The target is a Panacea domain-containing protein from Deinococcus.

Target sequence: MTSYPFQFDQDAAIAAMLYIAERVQGVTKHKMSKILYFADKAHLERYGRFITGDQYVAMEHGPVPSTVLGLIDQVDDRKNQQQGLFGSPMADLIQVQYTDNRPVIRPKAKADLDALSDSDLMCLDEAIAEYGPVVNFKHLSDLSHDAAWNATERNQRMRIEAIASTFEDPDLVLEHLKDPTP

Starting binder sequence: MDEEERELANALVFFIRKNSKDKEKADELISKLREVVRTRDPDLAREVRRELREEFGNDASAISSGRYYGRLLE

All structures and outcomes described here are computed rather than measured, and real binding may differ.

## Trial 1: K18D and R34K

Each trial is compared with the reference, the best design so far, beginning with the starting minibinder. K18D changes a lysine in the binder's first helix that packs on the target's Arg46 and Leu172. R34K changes an arginine in its second helix that rests on the target's Pro182.

The pair underperforms in silico, and no reliable binding pose emerges. Aspartate reverses lysine's charge and lacks its long nonpolar stem, a plausible cost, though either edit could be responsible.

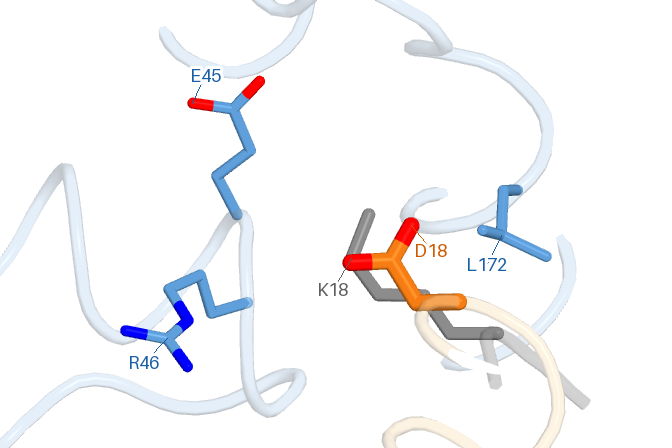
K18D beside the target's Glu45, Arg46 and Leu172, with the old side chain gray, the new one orange and target residues blue. Throughout, dashed lines are the polar contacts of just the one model drawn; the text follows the consensus of the predictions, so the two can differ.

## Trial 2: R17E and R67M

The binder's Arg17, in helix 1, grazes the target's Leu172 and Asp179, while its Arg67, in a loop, brushes the target's Asp114. They become glutamate and methionine.

The calculation disfavors this variant and cannot place it with confidence. Each edit removes a positive charge near a target aspartate, which may matter, but such faint contacts explain little.

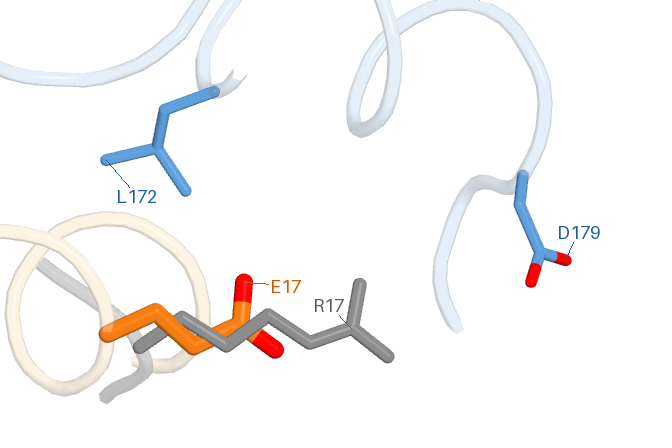
R17E with the target's Leu172 and Asp179.

## Trial 3: K18E and S64K

Glutamate replaces the binder's Lys18, which lies against the target's Arg46 and Leu172. Lysine replaces Ser64, a binder loop residue just within reach of the target's Ser117 and Asp118.

This design underperforms the reference in silico, with an uncertain pose. An acid might seem a natural partner for Arg46, but the target's Glu45 is also close and could repel it. The share due to S64K is unknown.

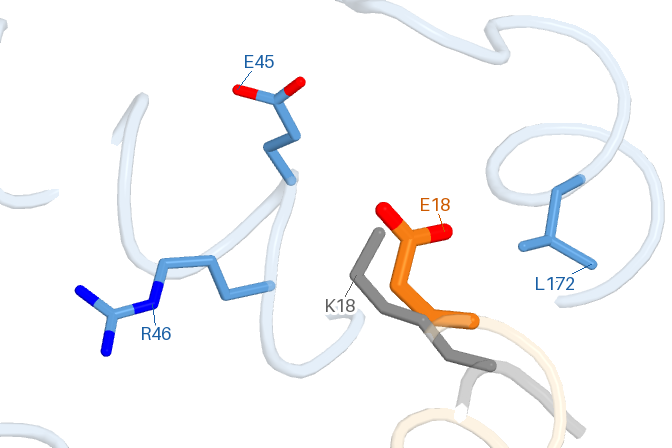
K18E near the target's Glu45, Arg46 and Leu172.

## Trial 4: K18S and R34K

Here the binder's Lys18 becomes a small, neutral serine, and its Arg34 becomes lysine. The originals touch the target at Arg46 and Leu172, and at Pro182, respectively.

The combination is disfavored by the calculation, leaving no dependable complex to inspect. Serine is probably too short to cover Leu172. Because R34K is present, however, this is not a clean test of length.

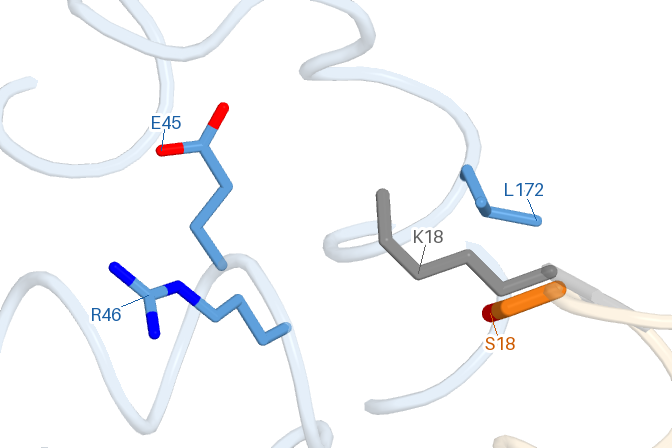
K18S alongside the target's Glu45, Arg46 and Leu172.

## Trial 5: F14M and I63T

The binder's Phe14, in helix 1, nestles between the target's Glu45 to Gly48 stretch and a helix carrying Leu172, Val173 and His176. Its Ile63, in helix 4, packs on the target's Tyr47 and hydrogen-bonds through its backbone to Arg49. They become methionine and threonine.

In silico, the variant underperforms and its placement is unresolved. Methionine lacks a flat ring and threonine is smaller and more polar than isoleucine, so either could loosen the packing around Tyr47.

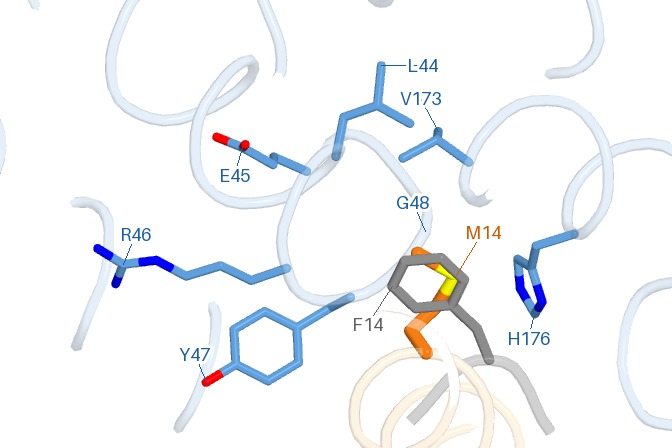
F14M among target residues including Tyr47, Gly48, Val173 and His176.

## Trial 6: K18W

A single edit puts tryptophan in place of the binder's Lys18, against the target's Arg46 and Leu172.

The calculation disfavors it and gives no trustworthy pose. This time the loss belongs to position 18 alone. Tryptophan offers ample nonpolar surface, so the site seems to want something else: a slender, flexible chain, a positive tip, or both.

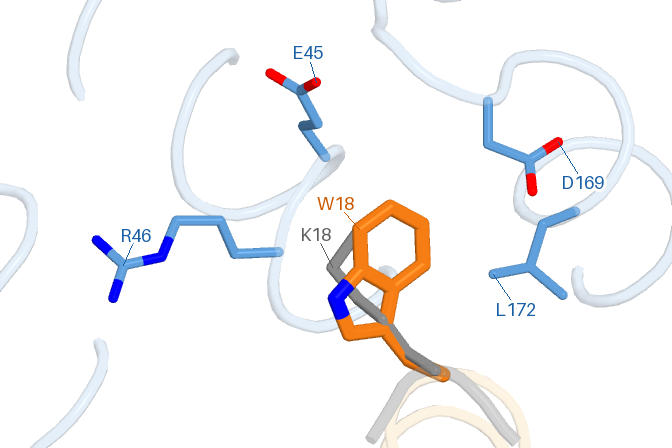
K18W with the target's Glu45, Arg46, Asp169 and Leu172.

## Trial 7: F14E

Glutamate alone replaces the binder's Phe14, whose ring sits in the target pocket lined by Tyr47, Leu172, Val173, His176 and their neighbors.

F14E underperforms in silico, and the binder no longer docks convincingly. The likely reason is twofold: the ring's packing is lost, and a carboxylate would have to shed water to enter a largely nonpolar site.

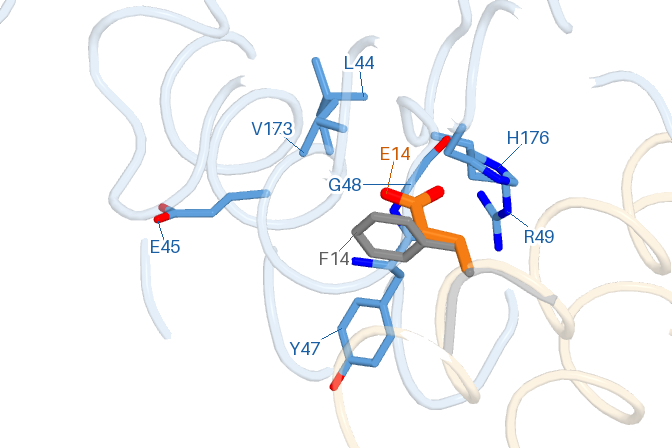
F14E, laid onto the earlier design's pose, near the target's Tyr47, Gly48, Val173 and His176.

## Trial 8: F14V and A62I

Valine takes the place of the binder's Phe14 in that pocket. Isoleucine replaces Ala62, in binder helix 4, whose backbone hydrogen-bonds to the target's Asp118 and Ser119.

The design is disfavored by the calculation, and its binding mode is unclear. Valine probably leaves much of the pocket empty. Isoleucine, branched next to the backbone, might also disturb the bonds at position 62.

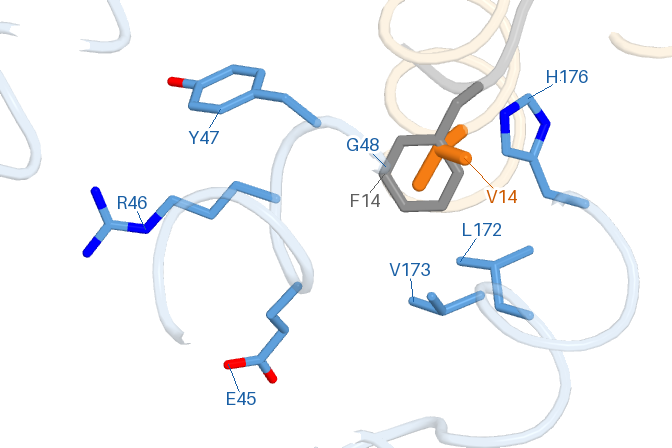
F14V facing the target's Arg46, Tyr47, Leu172, Val173 and His176.

## Trial 9: F14W and R34K

The binder's Phe14, wedged between the target's Tyr47 and His176, grows to tryptophan. Lysine replaces its Arg34, beside the target's Pro182.

Together the edits underperform in silico, without a well-defined pose. Tryptophan stays aromatic but may be too large for the pocket. R34K has so far appeared only in disfavored pairs, so it could also be at fault.

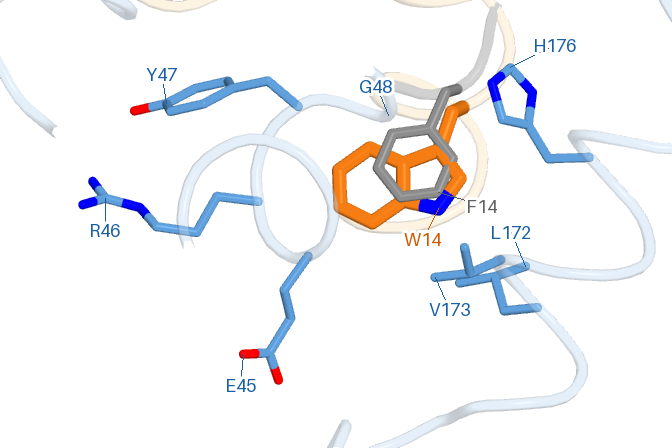
F14W amid the target's Arg46, Tyr47, Leu172, Val173 and His176.

## Trial 10: F14L and A62L

Leucine replaces both the binder's pocket-filling Phe14 and its Ala62, the backbone partner of the target's Asp118 and Ser119.

The calculation disfavors the double leucine and settles on no convincing arrangement. Leucine is a common stand-in for phenylalanine, but may lack the reach and flat face to span this pocket. The effect of A62L cannot be separated out.

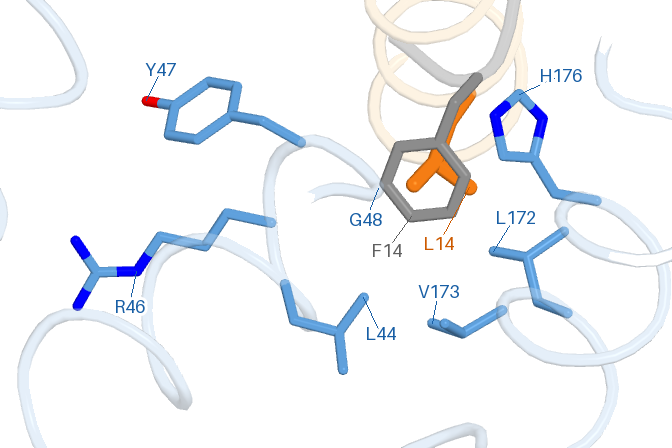
F14L with the target's Arg46, Tyr47, Leu172, Val173 and His176.

## Trial 11: F14I and V37L

Isoleucine replaces the binder's Phe14 in the target's Tyr47 pocket. Leucine replaces Val37, in binder helix 2, which only skims the target's Pro182.

This variant underperforms in silico, and its position on the target is doubtful. The run of results at position 14 suggests that shape matters as well as hydrophobicity, although each nonpolar substitute has come with a second edit.

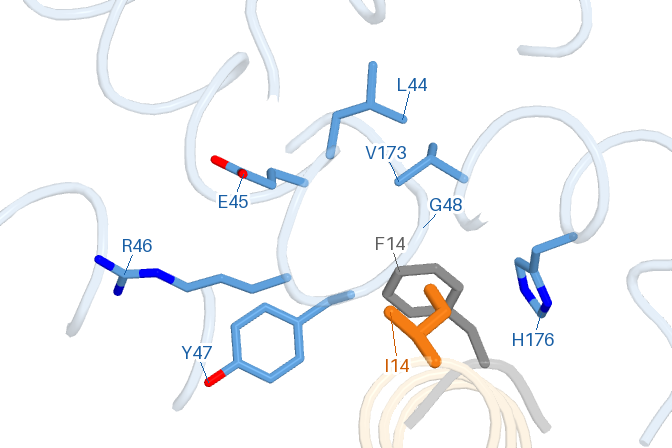
F14I near the target's Tyr47, Gly48, Val173 and His176.

## Trial 12: N10R

The binder's Asn10, in helix 1, becomes arginine. The asparagine hydrogen-bonds through its own backbone to the target's His176, and both packs on Thr181 and bonds to that residue's backbone.

N10R outperforms the reference in silico by a wide margin and becomes the new reference. Arg10 hydrogen-bonds to the backbone of the target's His176, Asp179 and Pro180, and packs on His176, Pro180, Thr181 and Pro182. The binder's Arg34 also gains a hydrogen bond to the backbone of Pro182.

Arginine's long chain and fan of hydrogen-bond donors suit the exposed carbonyls where a helix gives way to a loop. It probably helps pin down this tail of the target.

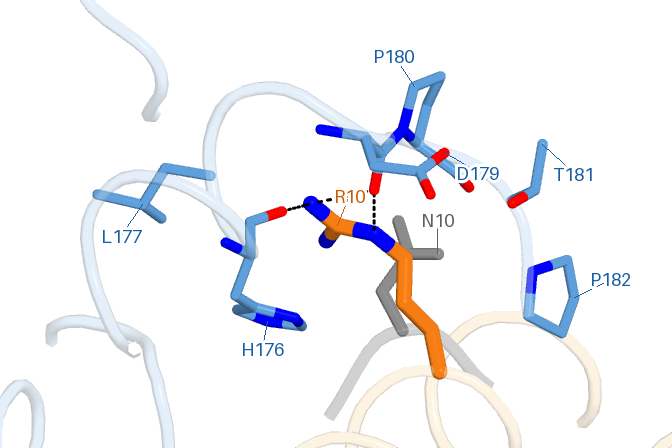
N10R with the target's His176, Leu177, Asp179, Pro180, Thr181 and Pro182.

## Trial 13: A9L and R34A

The binder's Ala9, in helix 1, becomes leucine, and its Arg34 becomes alanine. Both originals pack on the target's Pro182, and Arg34 also hydrogen-bonds to its backbone.

The calculation strongly disfavors the pair, and no credible pose survives. Alanine cannot make arginine's side-chain bond, and leucine may crowd the proline. Either would unsettle the hold on the target's tail.

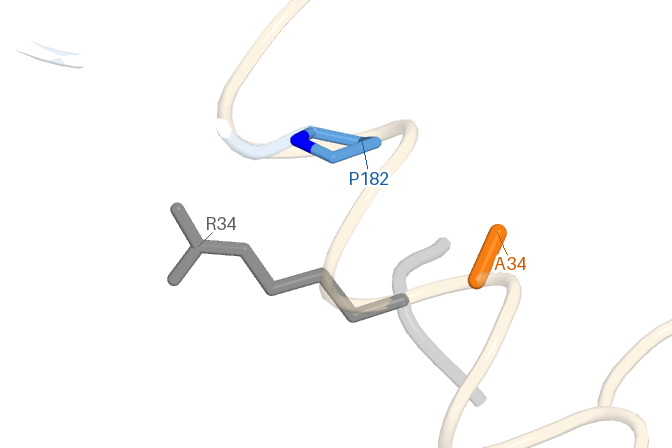
R34A, laid onto the earlier design's pose, beside the target's Pro182.

## Trial 14: A62K and I63V

Both edits fall in binder helix 4. Lysine replaces Ala62, which pairs backbone to backbone with the target's Asp118 and Ser119, and valine replaces Ile63, which leans on the target's Tyr47.

The variant is favored by the calculation, so both edits join Arg10 in the reference. Lys62 keeps the backbone bonds and adds packing on Asp118, while Val63 still meets Tyr47. Elsewhere, the binder's Lys18 loses touch with the target's Arg46. A long, positive side chain beside an aspartate is a plausible gain, but neither edit is tested alone.

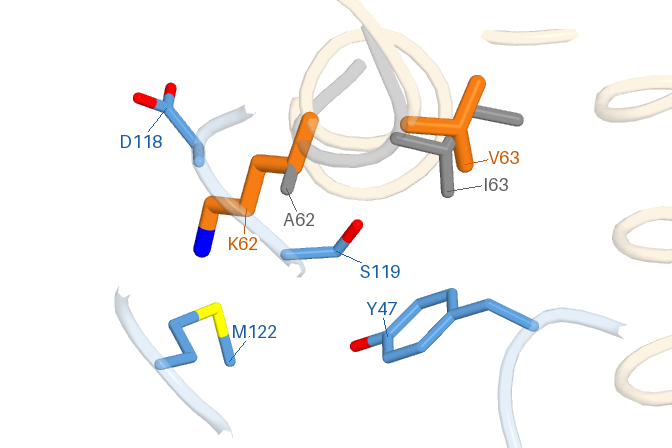
A62K and I63V with the target's Tyr47, Asp118, Ser119 and Met122.

## Trial 15: A11T and R67P

Threonine replaces Ala11 in binder helix 1, and proline replaces Arg67 in the binder's loop. Neither original residue has a lasting contact with the target in the current reference.

This design outperforms the reference in silico, and both edits are carried forward. Thr11 lightly touches the target's Tyr47 and Arg49, while Pro67 makes no consistent contact.

Other binder residues shift. Lys18 regains the target's Arg46, Arg34 forms a salt bridge with Asp179, and Val37 packs on Pro182, although Arg10 stops packing on His176. Proline may stiffen the loop, or threonine may adjust how helix 1 sits; their own contacts do not explain the gain.

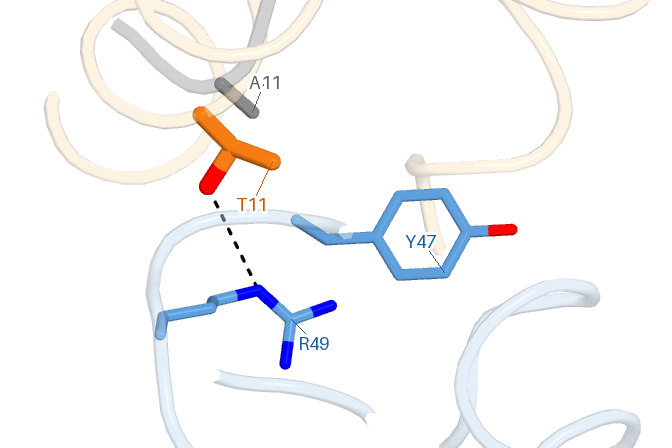
A11T next to the target's Tyr47 and Arg49.

## Trial 16: K18R

Arginine replaces the binder's Lys18, which packs on the target's Arg46 and Leu172.

The variant performs about level with the reference in silico, so lysine stays. Arg18 keeps both contacts and adds a hydrogen bond to the backbone of the target's Glu45. However, the binder's Gly66 loses its backbone bond to the target's Asp114, perhaps offsetting that addition. Unlike the earlier substitutes, arginine is long, flexible and positive, which probably explains why it is tolerated.

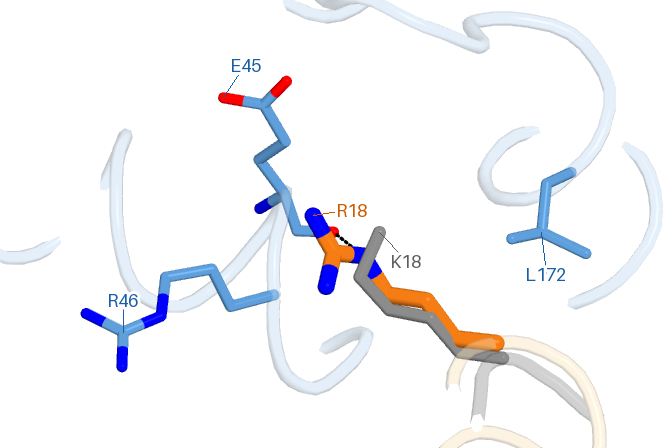
K18R with the target's Glu45, Arg46 and Leu172.

## Trial 17: F14R and K62E

Arginine replaces the binder's Phe14, which packs on the target's Arg46, Tyr47, Gly48, Leu172, Val173 and His176. Glutamate replaces its Lys62, which packs on the target's Asp118 and shares backbone bonds with Asp118 and Ser119.

The result underperforms badly in silico, with no reliable docking. One edit would bury a charge in the ring's pocket, and the other sets an acid beside an acid. Both are likely liabilities, in unknown proportion.

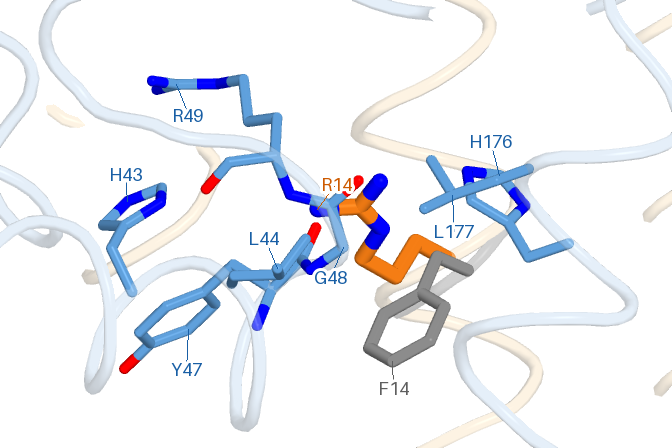
F14R, laid onto the earlier design's pose, near the target's Tyr47, Gly48, Arg49 and His176.

## Trial 18: R6L and K18R

Leucine replaces the binder's Arg6, in helix 1, which has only a glancing contact with the target's Pro182. Arginine again replaces Lys18 against the target's Arg46 and Leu172.

The calculation neither favors nor disfavors the pair, and neither edit is kept. Leu6 stays at the fringe of Pro182. Arg18 again bonds to the backbone of Glu45, while the bond between the binder's Gly66 and the target's Asp114 disappears. Since K18R alone behaves the same way, R6L appears to matter little.

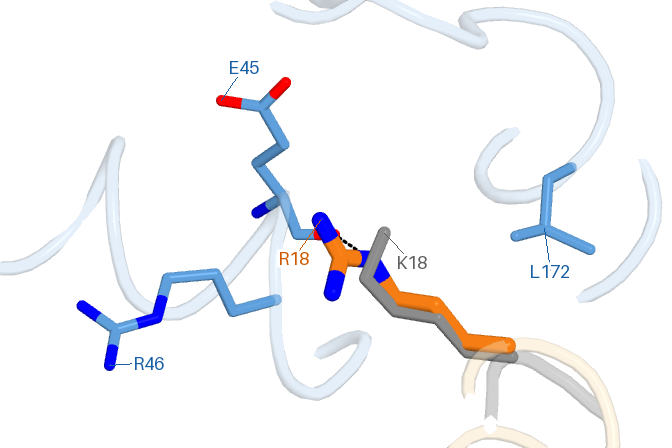
K18R, in the double variant, beside the target's Glu45, Arg46 and Leu172.

## What this target wants from a binder

The overall best design comes from trial 15 and carries N10R, A11T, A62K, I63V and R67P. It far outperforms the starting design in silico, and its interface is predicted with confidence.

Final binder sequence: MDEEERELARTLVFFIRKNSKDKEKADELISKLREVVRTRDPDLAREVRRELREEFGNDASKVSSGPYYGRLLE

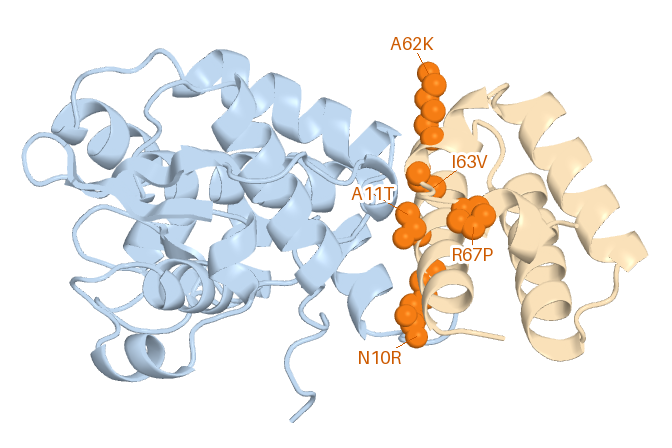
The final complex, with the target pale blue, the binder pale orange and side chains that differ from the start as orange spheres.

The predictions favor phenylalanine at binder position 14, filling the pocket between the target's Tyr47 and its Leu172, Val173 and His176. The binder's Phe15 and Val63 add nonpolar packing on Tyr47. Position 18 suits a long, positive side chain, lysine or arginine, lying across the target's Arg46 and Leu172.

At the target's tail, arginine at binder position 10 gives the clearest predicted gain, and in the final design it bonds to the backbone of Pro180. The binder's Arg34 engages the target's Asp179 and Pro182, while its compact, nonpolar Ala9, Val13 and Val37 cradle that proline.

Along the target's Asp114 to Ser119 stretch, the binder's Lys62 and Gly66 supply backbone hydrogen bonds, and its Ser65 packs on Leu116 and Ser117. Lys62 with Val63, and Thr11 with Pro67, are supported only as pairs.

The predictions argue against glutamate at position 14 and tryptophan at position 18. With less certainty, because the edits came in pairs, they also discourage other replacements for Phe14, short or acidic residues at 18, an acid at 62, a bulky residue at 9, and giving up Arg17 or Arg34.